# Designing an antibody Fv against an anti-anti-sigma factor

The target is an anti-anti-sigma factor from a Gammaproteobacteria bacterium.

Target sequence: MKANSEERMQVSPSIDFRKDEQGMYIRIRGHFDFNLHSDFKELLKKAKDSSTAKCTIDLGTTEDLDSSALGMLLLLRDAVGGEKSNVAIINSKPEIKAILNMANFEKMFHIS

Starting Fv, numbered sequentially along each chain: VH: EVQLVESGGGLVQPGGSLRLSCAASGYNISTYETNWVRQAPGKGLEWMGWIRAYDPRIIYADSVKGRFTFSLDTSKSTAYLQMNSLRAEDTAVYYCARSDNPGDFDYWGQGTLVTVSS VL: DIQMTQSPSSLSASVGDRVTITCKASQNIYKYLAWYQQKPGKAPKALIYSAKSLESGVPYRFSGSGSGTDFTLTISSLQPEDFATYYCQQLYSTPLTFGQGTKVEIK

Structure prediction before any mutation:
Amino acid sequence: MKANSEERMQVSPSIDFRKDEQGMYIRIRGHFDFNLHSDFKELLKKAKDSSTAKCTIDLGTTEDLDSSALGMLLLLRDAVGGEKSNVAIINSKPEIKAILNMANFEKMFHIS
Amino acid sequence: EVQLVESGGGLVQPGGSLRLSCAASGYNISTYETNWVRQAPGKGLEWMGWIRAYDPRIIYADSVKGRFTFSLDTSKSTAYLQMNSLRAEDTAVYYCARSDNPGDFDYWGQGTLVTVSS
Amino acid sequence: DIQMTQSPSSLSASVGDRVTITCKASQNIYKYLAWYQQKPGKAPKALIYSAKSLESGVPYRFSGSGSGTDFTLTISSLQPEDFATYYCQQLYSTPLTFGQGTKVEIK
Repeated sequence: MKANSEERMQVSPSIDFRKDEQGMYIRIRGHFDFNLHSDFKELLKKAKDSSTAKCTIDLGTTEDLDSSALGMLLLLRDAVGGEKSNVAIINSKPEIKAILNMANFEKMFHIS
Repeated sequence: EVQLVESGGGLVQPGGSLRLSCAASGYNISTYETNWVRQAPGKGLEWMGWIRAYDPRIIYADSVKGRFTFSLDTSKSTAYLQMNSLRAEDTAVYYCARSDNPGDFDYWGQGTLVTVSS
Repeated sequence: DIQMTQSPSSLSASVGDRVTITCKASQNIYKYLAWYQQKPGKAPKALIYSAKSLESGVPYRFSGSGSGTDFTLTISSLQPEDFATYYCQQLYSTPLTFGQGTKVEIK
């Protein structure tokens, strides 16, 4: 999947993935909802196949998320072993961070 | 239009230092990975590493770790490659390229030649 | 580190020929493979991303296939401008390694 341009006002939702020596990096662009389910399923497979347990989820380009997105994040946490010390959510906008806090995600993810 | 332009290449003696620039235009350098790739004369492509601002992170290939340093000046939309303790085997054309994670290196500069010779 | 091995290292072909180049990864890289074309004295040009997706402006005679560890670039009817060196690259895990290249020469 390829991002076309930062000049465009309409960015299609997507999931970026990169693996490096520090673990897995995941960036969610646009609306994080059920429309990303198929792409997220591929991400879960990569996470289960990986020998690394560390995962960073960058929500800095995430415009919105819903209950299906919260469920998908929980599945990802489980796929990497279910340990809070190994999963981080970074760069969340204030409104998204509030949703995560209301869902008690700070008890299950490092949120910053 | 998206464009990358390398500069700063030239002739340098072994043990010397050189700084390359990669000027980017037509896009926000802070939202992409900027890669350095080199190609020795008659040889294949060697990925040297990347720098990205958004989480932030720098990764060096083992062949250059410790001798080369990447940096960004986002206000000038420019990436830099500082090369120290240069060796003859560092002789190559040096490219910068942006990457769309997890896509490809979709835009490359024209390259700049570095020759390390006595 | 993930090694990328291309076959063949070089080939000779005539205009109009169907050309296939293979690239094998030392471990599963899923779909995270790109193909590049490089002509002498020029920077590489992206042809294929995500194993099978054609970059903008690239002629339809180029196609990519494969997933996992085995990938193929096909040129369905070789044109004079296609004589070049071709590289695969994995983008799954750093270091983002290239294959050693395949030189396509005129017969």

All structures and binding effects here are computed predictions, untested by experiment.

## Around the target's Tyr25 and Lys2

Q: Where does heavy-chain R52G stand relative to the starting design?

A: Far behind in predicted binding. Arg52, in CDR-H2, packs against the target's Tyr25, despite lying near the like-charged Arg18. With glycine, the model finds no reliable binding pose. Losing the long side chain probably costs more than easing the repulsion saves.

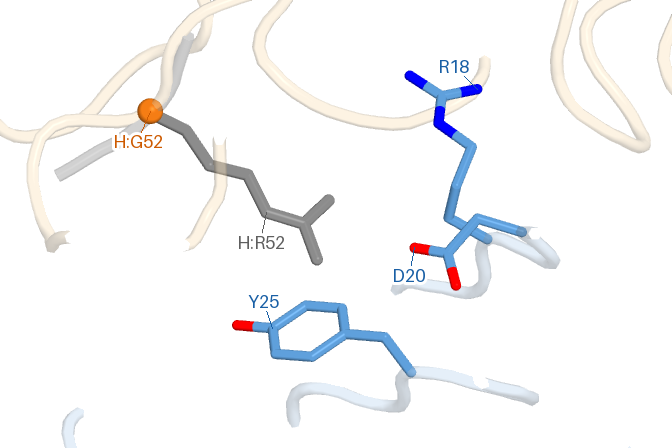
Heavy-chain R52G overlaid on the earlier pose, with the old residue gray, the new one orange, and target Arg18, Asp20 and Tyr25 blue. In every panel, a dashed line is a polar contact in that particular model; a bond that most other predictions lack is treated as absent in the text.

Q: Would heavy-chain Y54M and G103Y make the binder better?

A: Probably not; the prediction is far worse. Tyr54 in CDR-H2 rests on the target's Tyr25 and Arg27 and makes a backbone hydrogen bond to Asn91, while Gly103 in CDR-H3 has no steady contact. The variant cannot be placed confidently. Either the lost ring or the added bulk could be responsible.

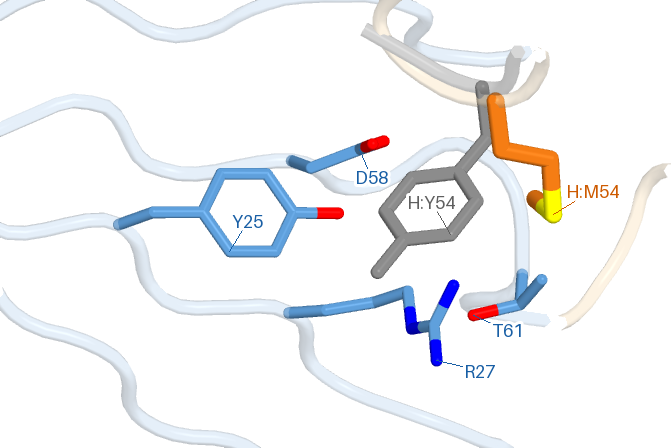
Heavy-chain Y54M overlaid on the earlier pose, near target Tyr25, Arg27 and Asp58.

Q: Does the Fv bind better with light-chain Y49Q?

A: No, it is predicted to bind about the same. The framework residue Tyr49 packs against the target's Lys2, and glutamine gives up that contact, which apparently matters little. Tyr49 stays.

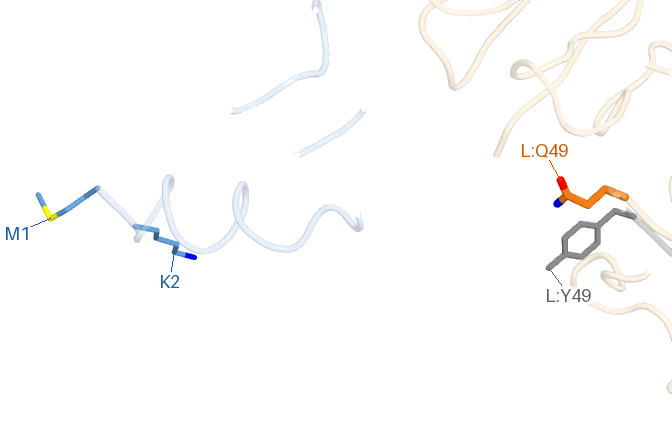
Light-chain Y49Q beside target Met1 and Lys2.

Q: Quick check on heavy-chain E33D and D55Y: gain, loss, or wash?

A: A large predicted loss. Glu33 in CDR-H1 forms a salt bridge with the target's Arg18, and Asp55 in CDR-H2 lies against Tyr25. No dependable pose emerges for the pair. Aspartate may be too short for the bridge, or tyrosine too large for its spot.

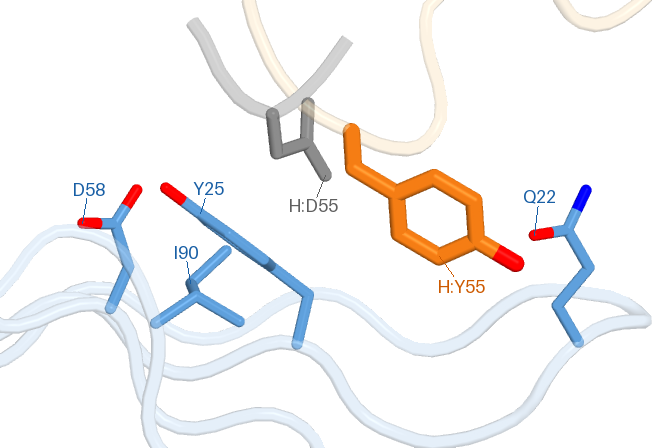
Heavy-chain D55Y overlaid on the earlier pose, near target Gln22, Tyr25 and Asp58.

## Across the loops of both chains

Q: How does heavy-chain Y27I with light-chain S50N compare with the starting design?

A: It comes out ahead in predicted binding and becomes the working design. Neither position, in CDR-H1 and CDR-L2 respectively, holds a steady target contact before or after. Heavy-chain Thr31 does gain a backbone hydrogen bond to the target's Arg27, so the benefit may be indirect, through loop shape.

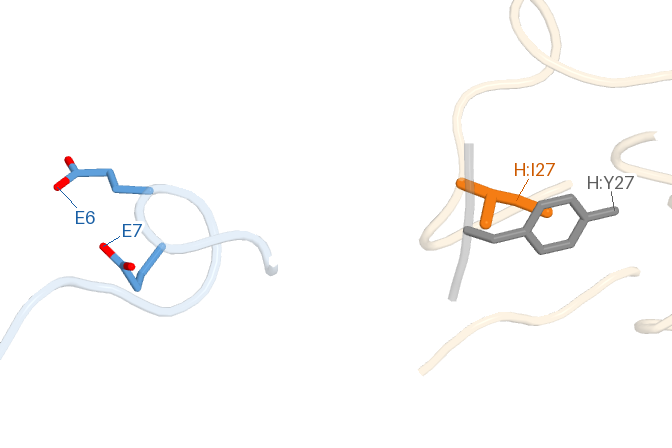
Heavy-chain Y27I, shown with target Glu6 and Glu7.

Q: Would heavy-chain G26K and light-chain S93Q improve the working design?

A: Probably not; predicted binding is worse. Position 26 in CDR-H1 stays clear of the target. In CDR-L3, Ser93 packs on the target's Lys19 and hydrogen-bonds to its backbone, while glutamine keeps only the packing. That missing bond could explain the drop, as could losing a flexible glycine.

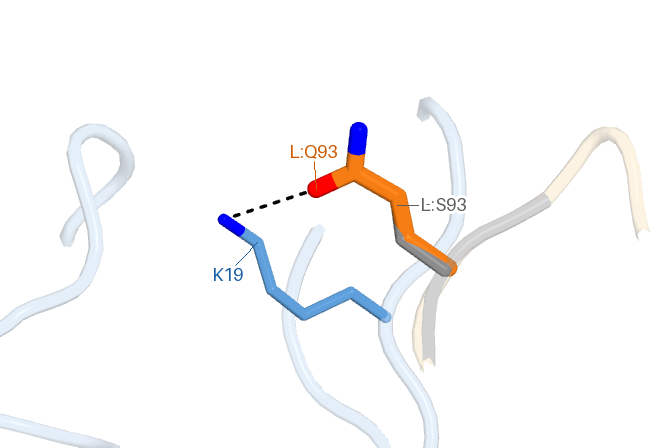
Light-chain S93Q beside target Lys19.

Q: Is binding better with heavy-chain N101L and G103N?

A: Yes, the model predicts so, and both CDR-H3 mutations join the working design. Asn101 packs on the target's Asp16 and makes a backbone hydrogen bond to Arg29. Leucine loses that bond but spreads across Asp16, Arg18 and Tyr25, plausibly because it suits the ring and the nonpolar stems of the charged residues. Asn103 only grazes the target's Lys2 and Arg8, and heavy-chain Thr31 loses its new bond. Neither mutation is tested alone, so the credit stays with the pair.

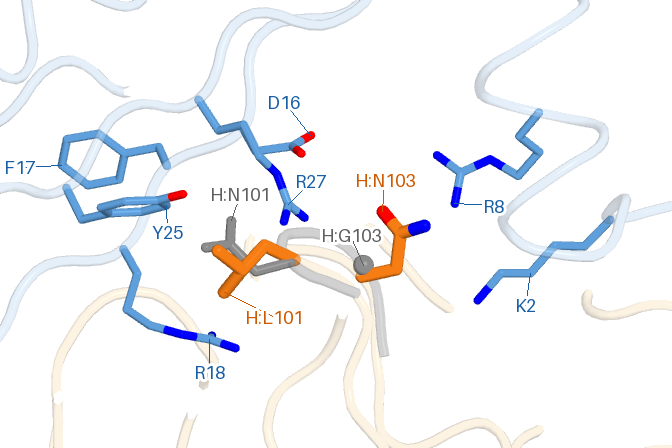
Heavy-chain N101L and G103N among target Lys2, Arg8, Asp16, Arg18 and Tyr25.

Q: Heavy-chain T31S with I59T: gain, loss, or wash?

A: A predicted loss. Position 31 in CDR-H1 just brushes the target's Arg27 either way. Ile59 in CDR-H2 packs against the target's Asp20 and Glu21, whereas the smaller threonine hardly reaches Asp20. Reduced coverage of this loop is a plausible cause, though not an isolated one.

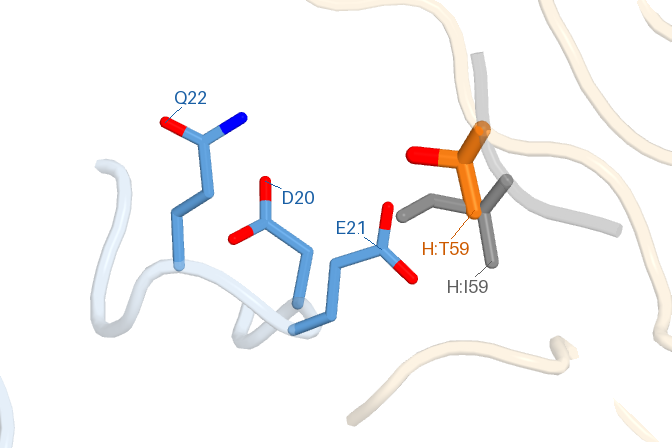
Heavy-chain I59T beside target Asp20, Glu21 and Gln22.

## Along the target's strands

Q: Where do heavy-chain E33D and D55F leave the binder?

A: Far behind the working design, by prediction. Glu33's bridge to the target's Arg18 and Asp55's packing on Tyr25 are again at stake, and again no convincing pose appears. Both such trials combine a shorter acid with a new aromatic ring, so the two effects remain entangled.

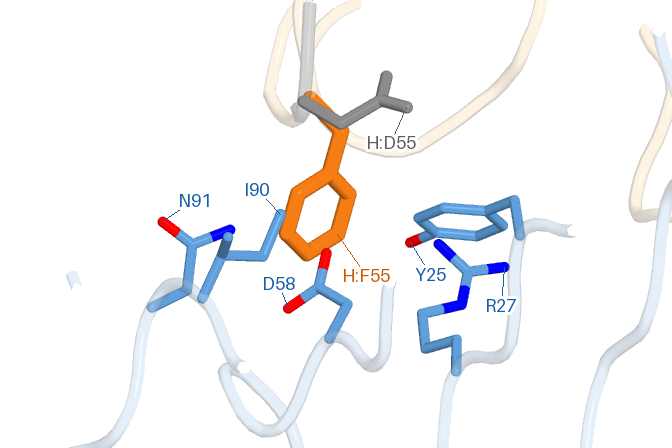
Heavy-chain D55F overlaid on the earlier pose, near target Tyr25, Asp58 and Ile90.

Q: Would heavy-chain Y54W make the binder better?

A: Probably, yes: predicted binding improves, and the mutation is carried forward. Tyr54 packs on the target's Tyr25 and makes a backbone hydrogen bond to Asn91. Tryptophan keeps the packing and trades that bond for hydrogen bonds to Tyr25 and Asp58. A broad ring with an NH donor seems to suit this partly aromatic, partly polar patch. Elsewhere, heavy-chain Leu101 gains a backbone bond to the target's Arg29, while heavy-chain Asp55 and Arg57 lose their packing on Tyr25 and Asp20, respectively.

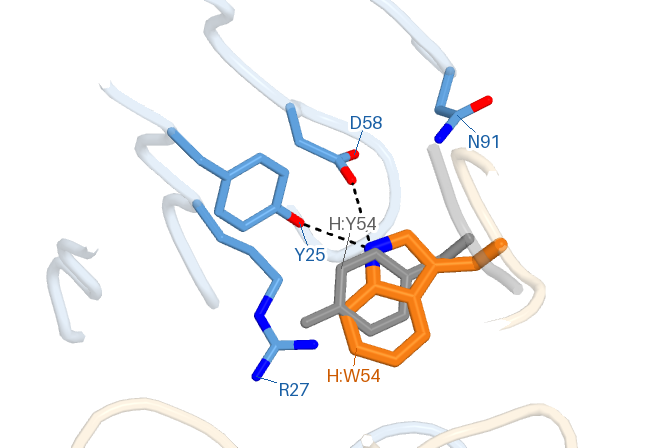
Heavy-chain Y54W among target Tyr25, Arg27, Asp58 and Asn91.

Q: Does the Fv bind better with light-chain N50S and T94A?

A: No, it is predicted to bind far worse. Position 50 returns to serine, still without steady contact. In CDR-L3, Ala94 retains threonine's backbone hydrogen bond with the target's Lys19 and its packing on Asp20. Heavy-chain Trp50 gains packing on the target's Arg18 and Asp20, but heavy-chain Arg57 loses its bond to Thr56, heavy-chain Ile59 leaves Glu21, and light-chain Tyr32 leaves Phe17. The mutated residues' own contacts don't explain so large a drop.

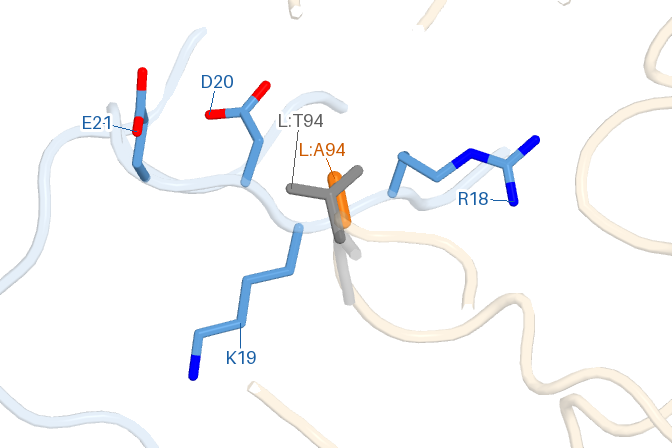
Light-chain T94A beside target Arg18, Lys19 and Asp20.

## CDR-H3 and the light-chain loops

Q: Are heavy-chain D100E and P102Y a gain, a loss, or a wash?

A: A large predicted loss. In CDR-H3, Asp100 forms salt bridges with the target's Arg27 and Arg29, and Pro102 packs on Asp16. The variant has no trustworthy pose. Glutamate keeps the charge, so its extra length or the swap of rigid proline for bulky tyrosine may be the trouble.

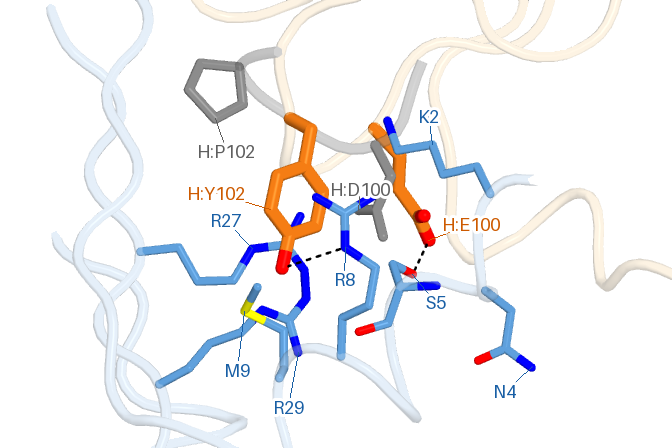
Heavy-chain D100E and P102Y overlaid on the earlier pose, near target Arg8, Arg27 and Arg29.

Q: Where does heavy-chain D100W with D106Y stand against the working design?

A: Far behind in the prediction. Trp100 rests on the target's Arg29 but cannot replace the two salt bridges. Farther along CDR-H3, Asp106 packs on the target's Lys2, while tyrosine only skims Arg8. The pose shifts and picks up new contacts, but heavy-chain Leu101 loses its hold on the target's Arg18 and Arg29. Removing two acids from a basic neighborhood probably hurts.

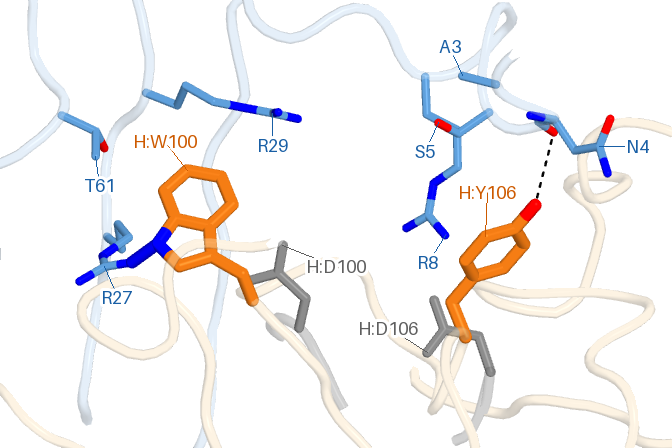
Heavy-chain D100W and D106Y near target Arg8, Arg27 and Arg29.

Q: Would light-chain T94A alone make the binder better?

A: Probably not; the prediction is worse. Alanine again keeps the contacts with the target's Lys19 and Asp20. Heavy-chain Trp50 again settles against Arg18 and Asp20, and this time heavy-chain Arg57 loses its salt bridge to Asp20. Threonine may help keep these neighbors arranged. The drop is smaller than with N50S included, hinting that light-chain Asn50 contributes too.

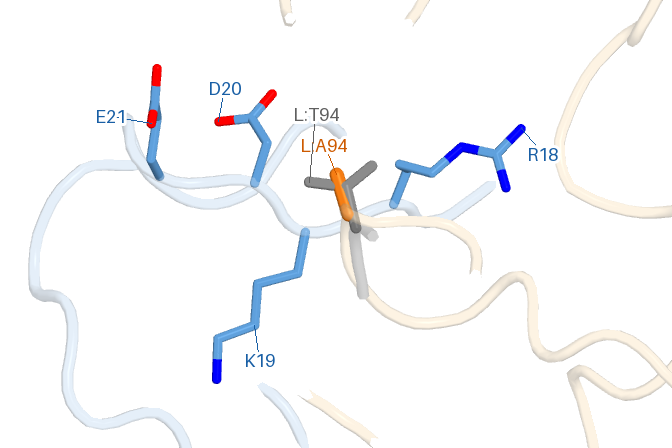
Light-chain T94A near target Lys19, Asp20 and Glu21.

Q: Is binding better with heavy-chain D100K?

A: No, it is predicted to be worse. The salt bridges to the target's Arg27 and Arg29 vanish, lysine finds no steady partner, and heavy-chain Leu101 loses its backbone bond to Arg29. This single mutation supports the idea that the arginine pair favors an acid opposite it.

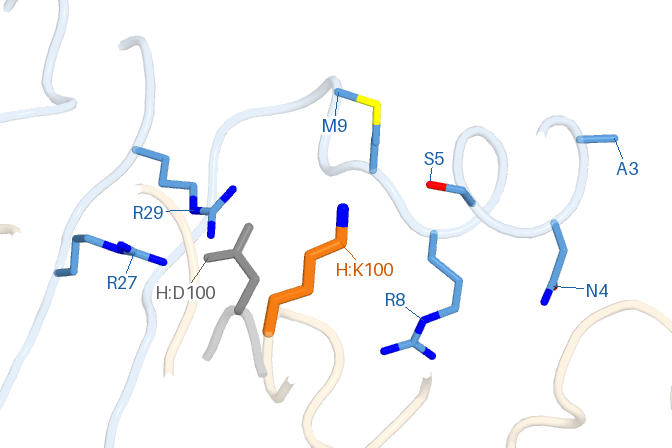
Heavy-chain D100K near target Arg27 and Arg29.

Q: What about heavy-chain D100G with light-chain Y32G: gain, loss, or wash?

A: A large predicted loss. Gly100 gives up both bridges and scarcely meets the target's Arg27. Tyr32 in CDR-L1 packs on the target's Phe17 and Lys46 and hydrogen-bonds to Lys46, none of which glycine preserves. The pose moves, and heavy-chain Trp54 and Arg57 lose hydrogen bonds too. Removing two anchors at once likely unsettles the wider interface.

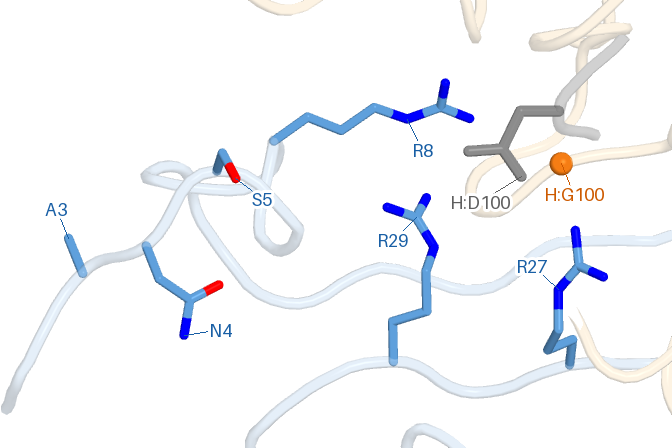
Heavy-chain D100G near target Arg27 and Arg29.

## The whole interface

The best design carries heavy-chain Y27I, Y54W, N101L and G103N, plus light-chain S50N. It is predicted to bind far better than the start, with a confidently modeled interface.

Final sequence: VH: EVQLVESGGGLVQPGGSLRLSCAASGINISTYETNWVRQAPGKGLEWMGWIRAWDPRIIYADSVKGRFTFSLDTSKSTAYLQMNSLRAEDTAVYYCARSDLPNDFDYWGQGTLVTVSS VL: DIQMTQSPSSLSASVGDRVTITCKASQNIYKYLAWYQQKPGKAPKALIYNAKSLESGVPYRFSGSGSGTDFTLTISSLQPEDFATYYCQQLYSTPLTFGQGTKVEIK

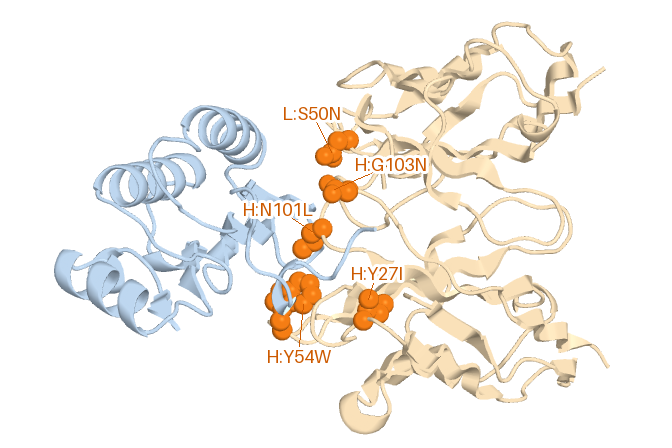
The final complex, with the target pale blue, the binder pale orange and the mutated side chains as orange spheres.

## What this target wants from a binder

The predictions favor acids opposite the target's basic residues: heavy-chain Asp100 at Arg27 and Arg29, Glu33 at Arg18, and Asp104 at Lys2. Of these, only Asp100 is tested by itself.

Around the target's Tyr25, they favor substantial side chains on the heavy chain: a long arginine at 52, a hydrogen-bonding tryptophan at 54, and a nonpolar leucine at 101, introduced together with Asn103. The target's loop from Asp20 to Gln22 is met by heavy-chain Arg57, Ile59 and Lys65, which supply positive charge and packing.

On the light chain, Leu91, Tyr92 and Thr94 make backbone hydrogen bonds along the target's Arg18 and Lys19, with threonine preferred to alanine at 94. The aromatic Tyr30 and Tyr32 cover the helix at the target's Lys46, while Tyr49 appears replaceable.

The predictions argue against stripping contact residues down to glycine, reversing the charge at heavy-chain 100, or pairing a shorter acid at heavy-chain 33 with an aromatic at 55. Every variant that adds an aromatic ring to CDR-H3 also fares far worse in the model, though always alongside a second mutation.